# Mutations in a minibinder against RuvC

The target is the bacterial crossover junction endodeoxyribonuclease RuvC.

Target sequence: MRVIGIDPGLSATGYGIVESTGINRYAPIAYGTIRTSSKKDIASRLFSIYENLQAVMGTYSPDAAGIESIFIGKDPKNHLRIGEARGAIFVALKEHDIDVYEFSPVQVKKAITGYGAAEKAQVCFMVSRLLDIRSAVNEHVADALAIALSVLNQYAIERYGQHDRVTSR

Starting binder sequence: RMTREQLREFQRSVAQRKAALQEYNRESRERGGGSREVLRREREQMREFREYQGEILRRLKESVQ

Predicted complex (target, then binder):
Amino acid sequence: MRVIGIDPGLSATGYGIVESTGINRYAPIAYGTIRTSSKKDIASRLFSIYENLQAVMGTYSPDAAGIESIFIGKDPKNHLRIGEARGAIFVALKEHDIDVYEFSPVQVKKAITGYGAAEKAQVCFMVSRLLDIRSAVNEHVADALAIALSVLNQYAIERYGQHDRVTSR
Amino acid sequence: RMTREQLREFQRSVAQRKAALQEYNRESRERGGGSREVLRREREQMREFREYQGEILRRLKESVQ
Repeated sequence: MRVIGIDPGLSATGYGIVESTGINRYAPIAYGTIRTSSKKDIASRLFSIYENLQAVMGTYSPDAAGIESIFIGKDPKNHLRIGEARGAIFVALKEHDIDVYEFSPVQVKKAITGYGAAEKAQVCFMVSRLLDIRSAVNEHVADALAIALSVLNQYAIERYGQHDRVTSR
Repeated sequence: RMTREQLREFQRSVAQRKAALQEYNRESRERGGGSREVLRREREQMREFREYQGEILRRLKESVQ
């Protein structure tokens, strides 16, 4: 099973594609950052995010996607910009007609480290160790890969932990 | 249904995650020193890790053939 994780942002959108070959056996397939310039108008920036994600999904053909939920935090301006990027991303995902999973920051931290209060740096370290990535990756890629791993973790729980499962959307 | 081999693979993965968390905490202490408060938070984090992973593991064991 191959999944794409997406860390949305207007200036920088991270993506990470991870393939599962068994329970907790993962390989990184591709990852990167889609960057847009604040000197461009909003429509051009959103189209760039959409177009680049379409190309990535066309190349690697993921079976499912994960995206971080909107977290209403202390910075309403950043929240709005993330929402705009998410819109472009959802349109791209819909054109590929794949299942989309949403995760809160707490859920991602739990999926990677086992606890929801993990530091971002600790999550990044864990992602690198779980995927055996030896080169430095930026925070957007690390977050996107963590979201991809969260999808795979959720899928495994649904297949094997059926006692208390609520159907994932 | 989970096979015993799949359960062992999951258990191995949990051990690998635990080792990676402990490595991160050790390296963090080497950079910034190990105050009593830092060590207390690390113990709390490891307790929550064990509780979370332990709950999943318990449920998976109930599904073994």

Every structure and binding outcome described here comes from computational prediction rather than measurement.

## Round 1: leucine in place of Arg17, threonine in place of Leu21

The binder's Arg17 hydrogen-bonds to the backbone of target Ala111 and Ile112 and lies against Met126 and Leu130, while its Leu21 contacts target Thr113, Gln122 and Met126. Together, the mutations are predicted to render the binder less potent. No reliable binding mode emerges, and the starting design remains the parent sequence. Leucine's side chain cannot hydrogen-bond and threonine offers less hydrophobic surface, so either could be responsible.

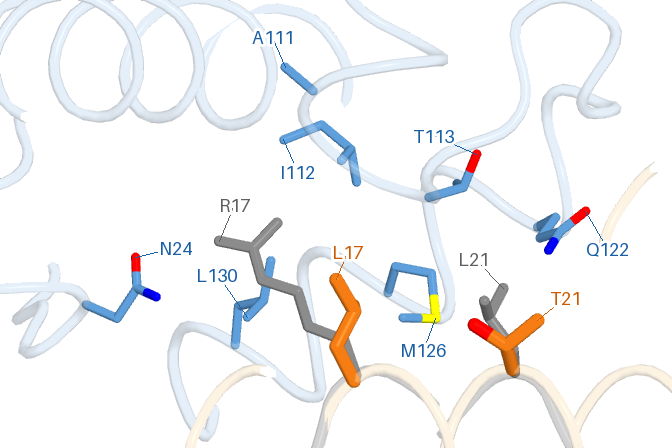
Leucine in place of Arg17 and threonine in place of Leu21 near target Ile112, Thr113 and Met126, with old side chains gray, new ones orange and target residues blue. Throughout, dashed lines are the polar contacts of just the one model drawn; the text counts only contacts that most of the models share.

## Round 2: histidine in place of Arg17, arginine in place of Tyr52

Arg17 again contacts the target's backbone, and binder Tyr52 rests on target Lys110 and Gly114. The double substitution is neutral with respect to predicted affinity and is not retained. His17 keeps the hydrogen bond to Ile112 and the packing against Met126 and Leu130, suggesting that another donor can serve here. Arg52 only grazes the target, and binder Leu21 loses contact with target Gln122.

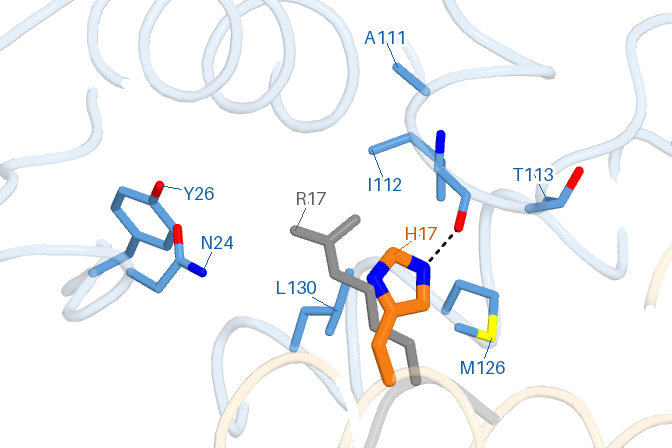
Histidine in place of Arg17, with target Ala111, Ile112, Met126 and Leu130.

## Round 3: phenylalanine in place of Ala20

Ala20, in the binder's first helix, touches only target Met126. The predicted binding outcome, relative to the parent sequence, is a gain, and Phe20 is carried forward. The ring reaches Met126, Arg129 and Leu130, probably covering nonpolar surface on this target helix that a methyl group leaves exposed.

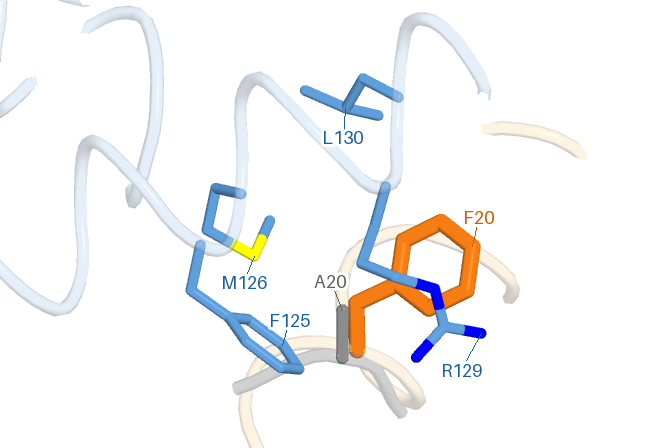
Phenylalanine in place of Ala20, with target Met126, Arg129 and Leu130.

## Round 4: lysine in place of Arg59

Arg59, in the binder's second helix, lies against target Gly161. Lysine renders the binder neither more nor less potent in the model and is not adopted. It scarcely reaches Gly161, implying that this loop contact contributes little.

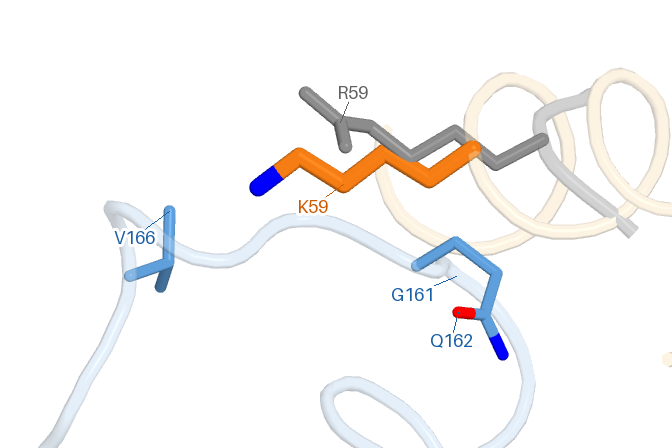
Lysine in place of Arg59, with target Gly161 and Gln162.

## Round 5: histidine in place of Glu9

Binder Glu9 forms a salt bridge with target Arg25. The substitution is neutral for computed affinity, so the parent sequence stands. His9 packs against Arg25 and hydrogen-bonds to it and to the backbone of target Ile23, plausibly compensating for the lost charge pair.

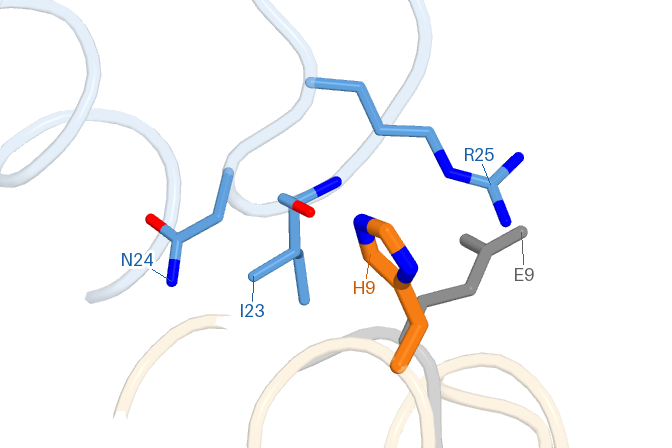
Histidine in place of Glu9, with target Ile23, Asn24 and Arg25.

## Round 6: alanine in place of Phe10

Binder Phe10 sits against the target's loop residues Ile23 and Asn24. The modelled outcome is a wash, and Phe10 stays. Ala10 only brushes Ile23, while binder Gln6 gains a hydrogen bond to target Tyr160. The ring appears dispensable.

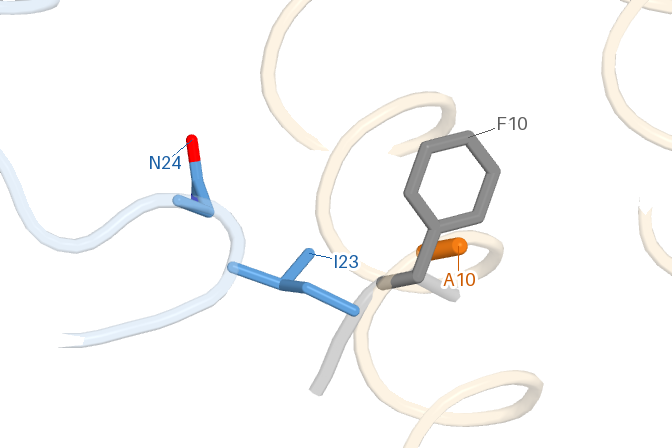
Alanine in place of Phe10, with target Ile23 and Asn24.

## Round 7: glutamine in place of Phe10, tyrosine in place of Leu21

Binder Phe10 contacts target Ile23 and Asn24, and binder Leu21 fits among target Thr113, Gln122 and Met126. The pair is predicted to render the binder far less potent and is discarded. The model finds no dependable docking arrangement. Since position 10 tolerates alanine, crowding by Tyr21 is the likelier cause, although neither mutation is tested alone.

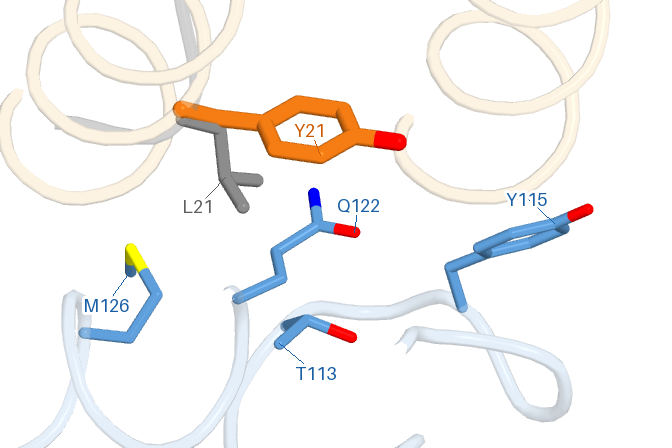
Tyrosine in place of Leu21, with target Thr113, Gln122 and Met126.

## Round 8: tyrosine in place of Arg41

Arg41, in the binder's second helix, makes only glancing contact with target Tyr115. The substitution enhances predicted affinity and enters the parent sequence. Tyr41 packs against target Tyr115, Ala118, Glu119 and Gln122, hydrogen-bonding to Gln122 and the Glu119 backbone. A rigid ring tipped with a hydroxyl seems well suited to this partly polar junction of loop and helix.

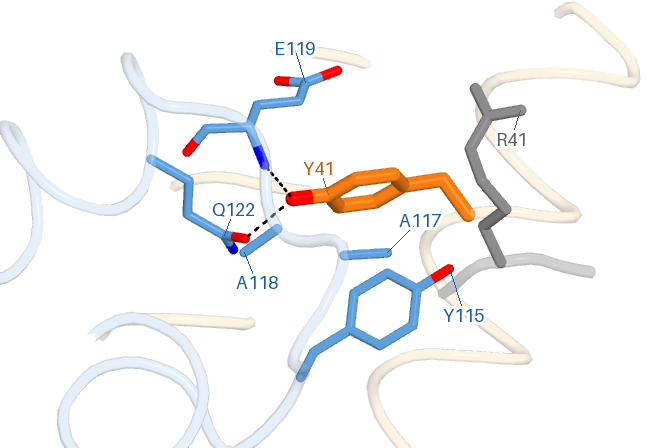
Tyrosine in place of Arg41, with target Tyr115, Ala118, Glu119 and Gln122.

## Round 9: isoleucine in place of Leu21

Binder Leu21 touches target Thr113, Gln122 and Met126. Against the parent sequence, the computed outcome is a wash, and leucine is kept. Ile21 retains Thr113 and Met126 but not Gln122, while binder Gln45 gains a hydrogen bond to the Thr113 backbone. Alongside the threonine and tyrosine variants, this suggests a preference for a medium-sized aliphatic residue.

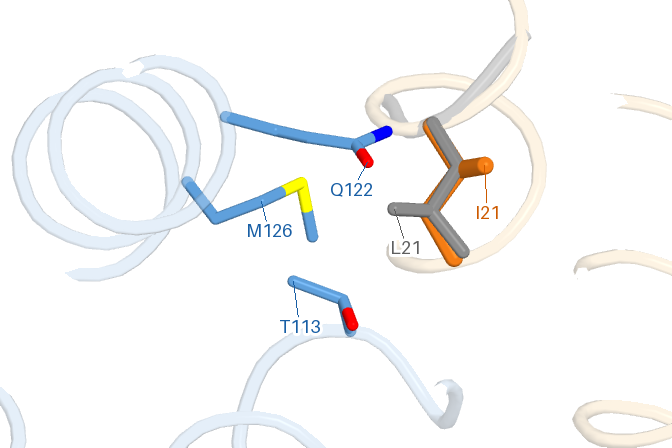
Isoleucine in place of Leu21, with target Thr113, Gln122 and Met126.

## Round 10: valine in place of Tyr24, leucine in place of Tyr41

Binder Tyr24 hydrogen-bonds to target Glu119 and covers Ala121, Gln122 and Phe125; binder Tyr41 also engages Glu119 and Gln122. These mutations render the binder much less potent in the prediction and are dropped. No credible complex is obtained, perhaps because two rings and their hydroxyls vanish from one patch, though their separate effects are unresolved.

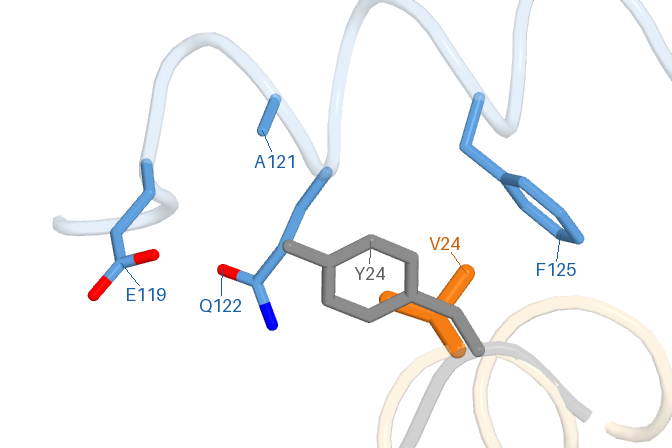
Valine in place of Tyr24, with target Glu119, Ala121, Gln122 and Phe125.

## Round 11: serine in place of Phe49

Phe49, in the binder's second helix, lies over target Gly114. The substitution sharply reduces predicted affinity and is not kept. Ser49 still touches Gly114 and makes hydrogen bonds with the backbone there and at Thr113, but binder Tyr41 loses its packing on target Ala118 and Gln122, and binder Tyr52 its hydrogen bond to target Asn153. The phenyl ring may therefore brace neighboring contacts in a way that added hydrogen bonds cannot replace.

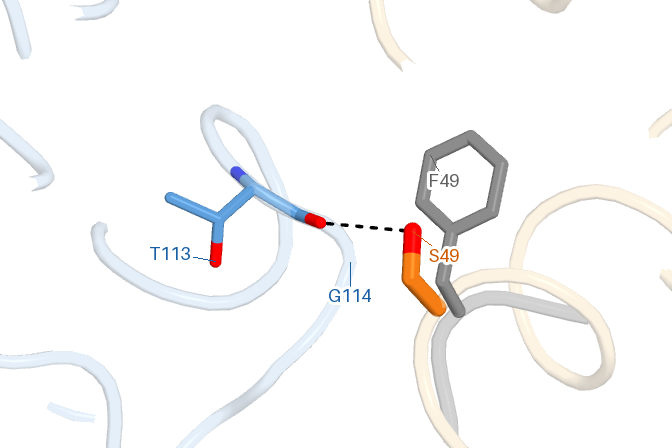
Serine in place of Phe49, with target Thr113 and Gly114.

## Round 12: glutamine in place of Glu9, glutamate in place of Tyr24

In the current parent sequence, Glu9 touches target Ile23 and shares a backbone hydrogen bond with target Asn24, while Tyr24 spans target Glu119, Ala121, Gln122 and Phe125. The predicted outcome is a large loss, leaving the parent sequence unchanged. The variant cannot be placed on the target with confidence. Position 9 accepts histidine, so suspicion falls on Glu24, which removes a ring and could repel Glu119, but the pairing prevents firm attribution.

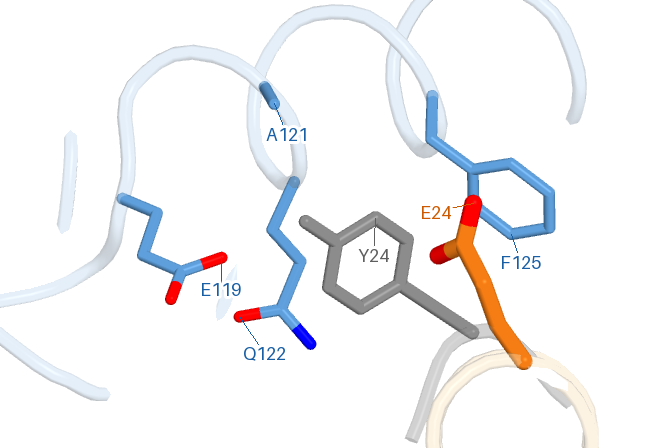
Glutamate in place of Tyr24, superimposed on the parent sequence's pose, with target Glu119, Gln122 and Phe125.

## Round 13: lysine in place of Tyr41

Binder Tyr41 contacts target Tyr115, Ala118, Glu119 and Gln122. Lysine is predicted to render the binder less potent and is set aside. Lys41 holds no persistent target contact, and binder Tyr24 loses its hydrogen bond to Glu119. A flexible cation apparently cannot replace the ring, even near an acidic residue.

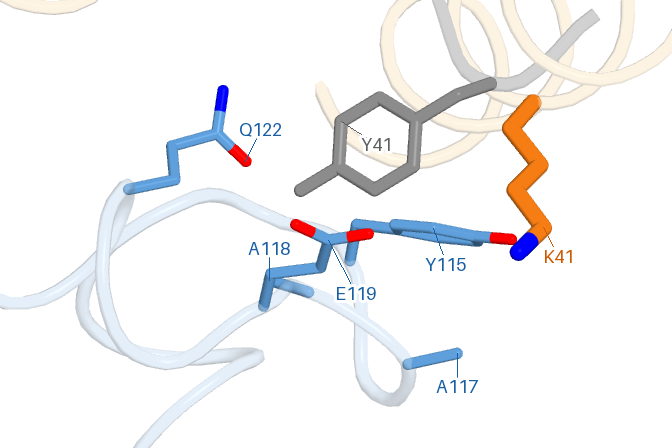
Lysine in place of Tyr41, with target Tyr115, Ala118, Glu119 and Gln122.

## Round 14: serine in place of Arg1, glycine in place of Ser13

Arg1, at the binder's terminus, grazes target Arg159, and Ser13, in its first helix, rests against target Asn24. The double substitution enhances modelled affinity, and both mutations are carried forward. Ser1 touches and hydrogen-bonds to target Arg165, Gly13 hardly meets Asn24, and binder Ser63 gains contact with target Gly161. Removing a positive charge near two target arginines may help, but neither mutation can be credited individually.

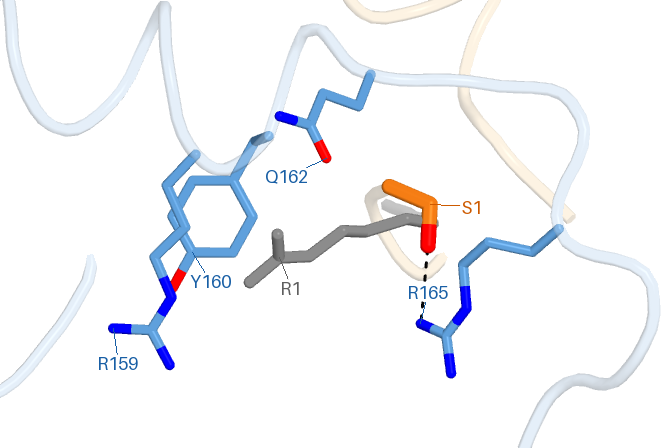
Serine in place of Arg1, with target Arg159 and Arg165.

## Round 15: arginine in place of Tyr41

This reversion replaces the binder tyrosine that packs against the target between Tyr115 and Gln122. Compared with the parent sequence, the computed outcome is a loss, so Tyr41 remains. Arg41 merely skims target Tyr115 and Ala117, and binder Tyr24 again loses its hydrogen bond to target Glu119. As with lysine, this suggests that Tyr41 also helps position Tyr24.

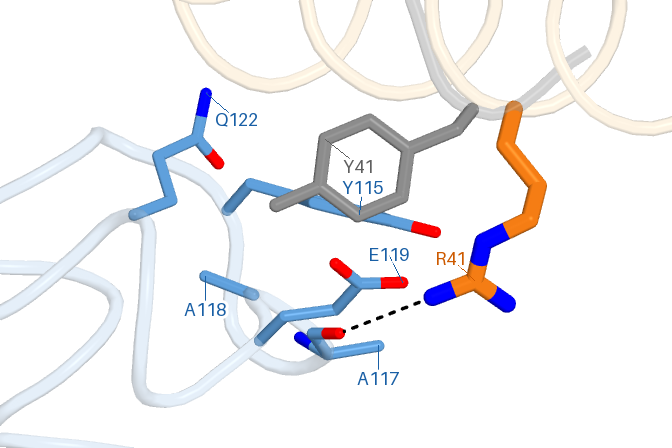
Arginine in place of Tyr41, with target Tyr115, Ala117 and Glu119.

## Round 16: asparagine in place of Tyr24

Binder Tyr24 hydrogen-bonds to target Glu119 and packs across Ala121, Gln122 and Phe125. Asparagine alone is predicted to render the binder far less potent and is not retained. No trustworthy bound structure results. Together with the valine and glutamate variants, this points to a need for tyrosine's reach and aromatic surface, whatever the polarity of a smaller replacement.

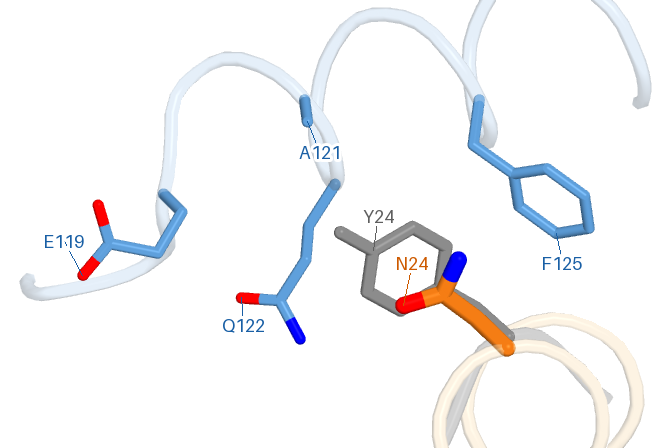
Asparagine in place of Tyr24, with target Glu119, Ala121, Gln122 and Phe125.

## Round 17: phenylalanine in place of Leu60, asparagine in place of Ser63

Late in the binder's second helix, Leu60 contacts target Tyr160, while Ser63 hydrogen-bonds to the Tyr160 backbone and touches target Gly161. The double substitution enhances predicted affinity and is adopted. Phe60 spreads over target Ala156, Ile157, Tyr160 and Gly161, and Asn63 preserves the hydrogen bond. Elsewhere, binder Gln6 gains a hydrogen bond to Tyr160, and binder Glu9 regains its salt bridge with target Arg25. Broader hydrophobic packing is a plausible explanation, although Phe60 is not tested alone.

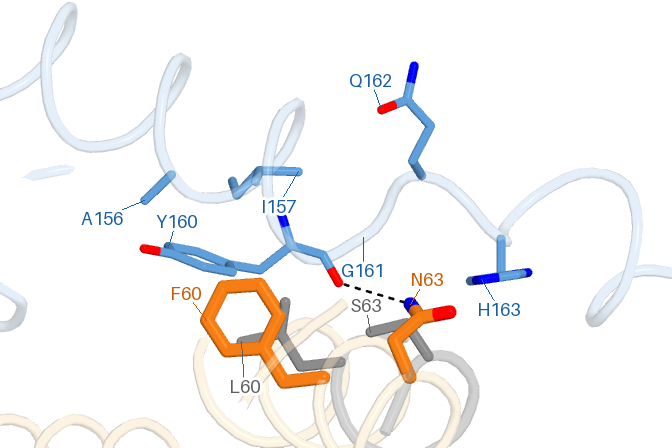
Phenylalanine in place of Leu60 and asparagine in place of Ser63, with target Ala156, Ile157, Tyr160 and Gly161.

## The resulting design

The best design carries Ser1, Gly13, Phe20, Tyr41, Phe60 and Asn63. Its interface is modelled with confidence, and it is predicted to bind far better than the starting design.

Final binder sequence: SMTREQLREFQRGVAQRKAFLQEYNRESRERGGGSREVLRYEREQMREFREYQGEILRRFKENVQ

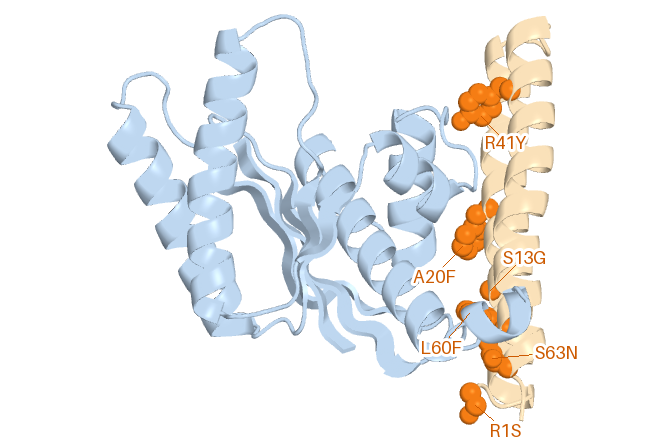
The whole final complex, with the target pale blue, the binder pale orange and side chains that differ from the start as orange spheres.

## What RuvC favors in a binder

The predictions favor aromatic residues along the target surface from Gly114 to Leu130. Binder Tyr24 and Tyr41 combine packing with hydrogen bonds around target Glu119 and Gln122, Phe20 covers target Met126 and Leu130, and Phe49 lies over target Gly114. With less certainty, they favor a hydrogen-bond donor at binder position 17 for the target's Ile112 backbone, leucine or isoleucine at 21, and phenylalanine at 60, paired with Asn63, near target Tyr160.

Binder positions 9, 10 and 59 tolerate the single mutations tried. The predictions argue against smaller residues at 24, serine at 49 and flexible cations at 41, and, on evidence from paired mutations only, against threonine or tyrosine at 21.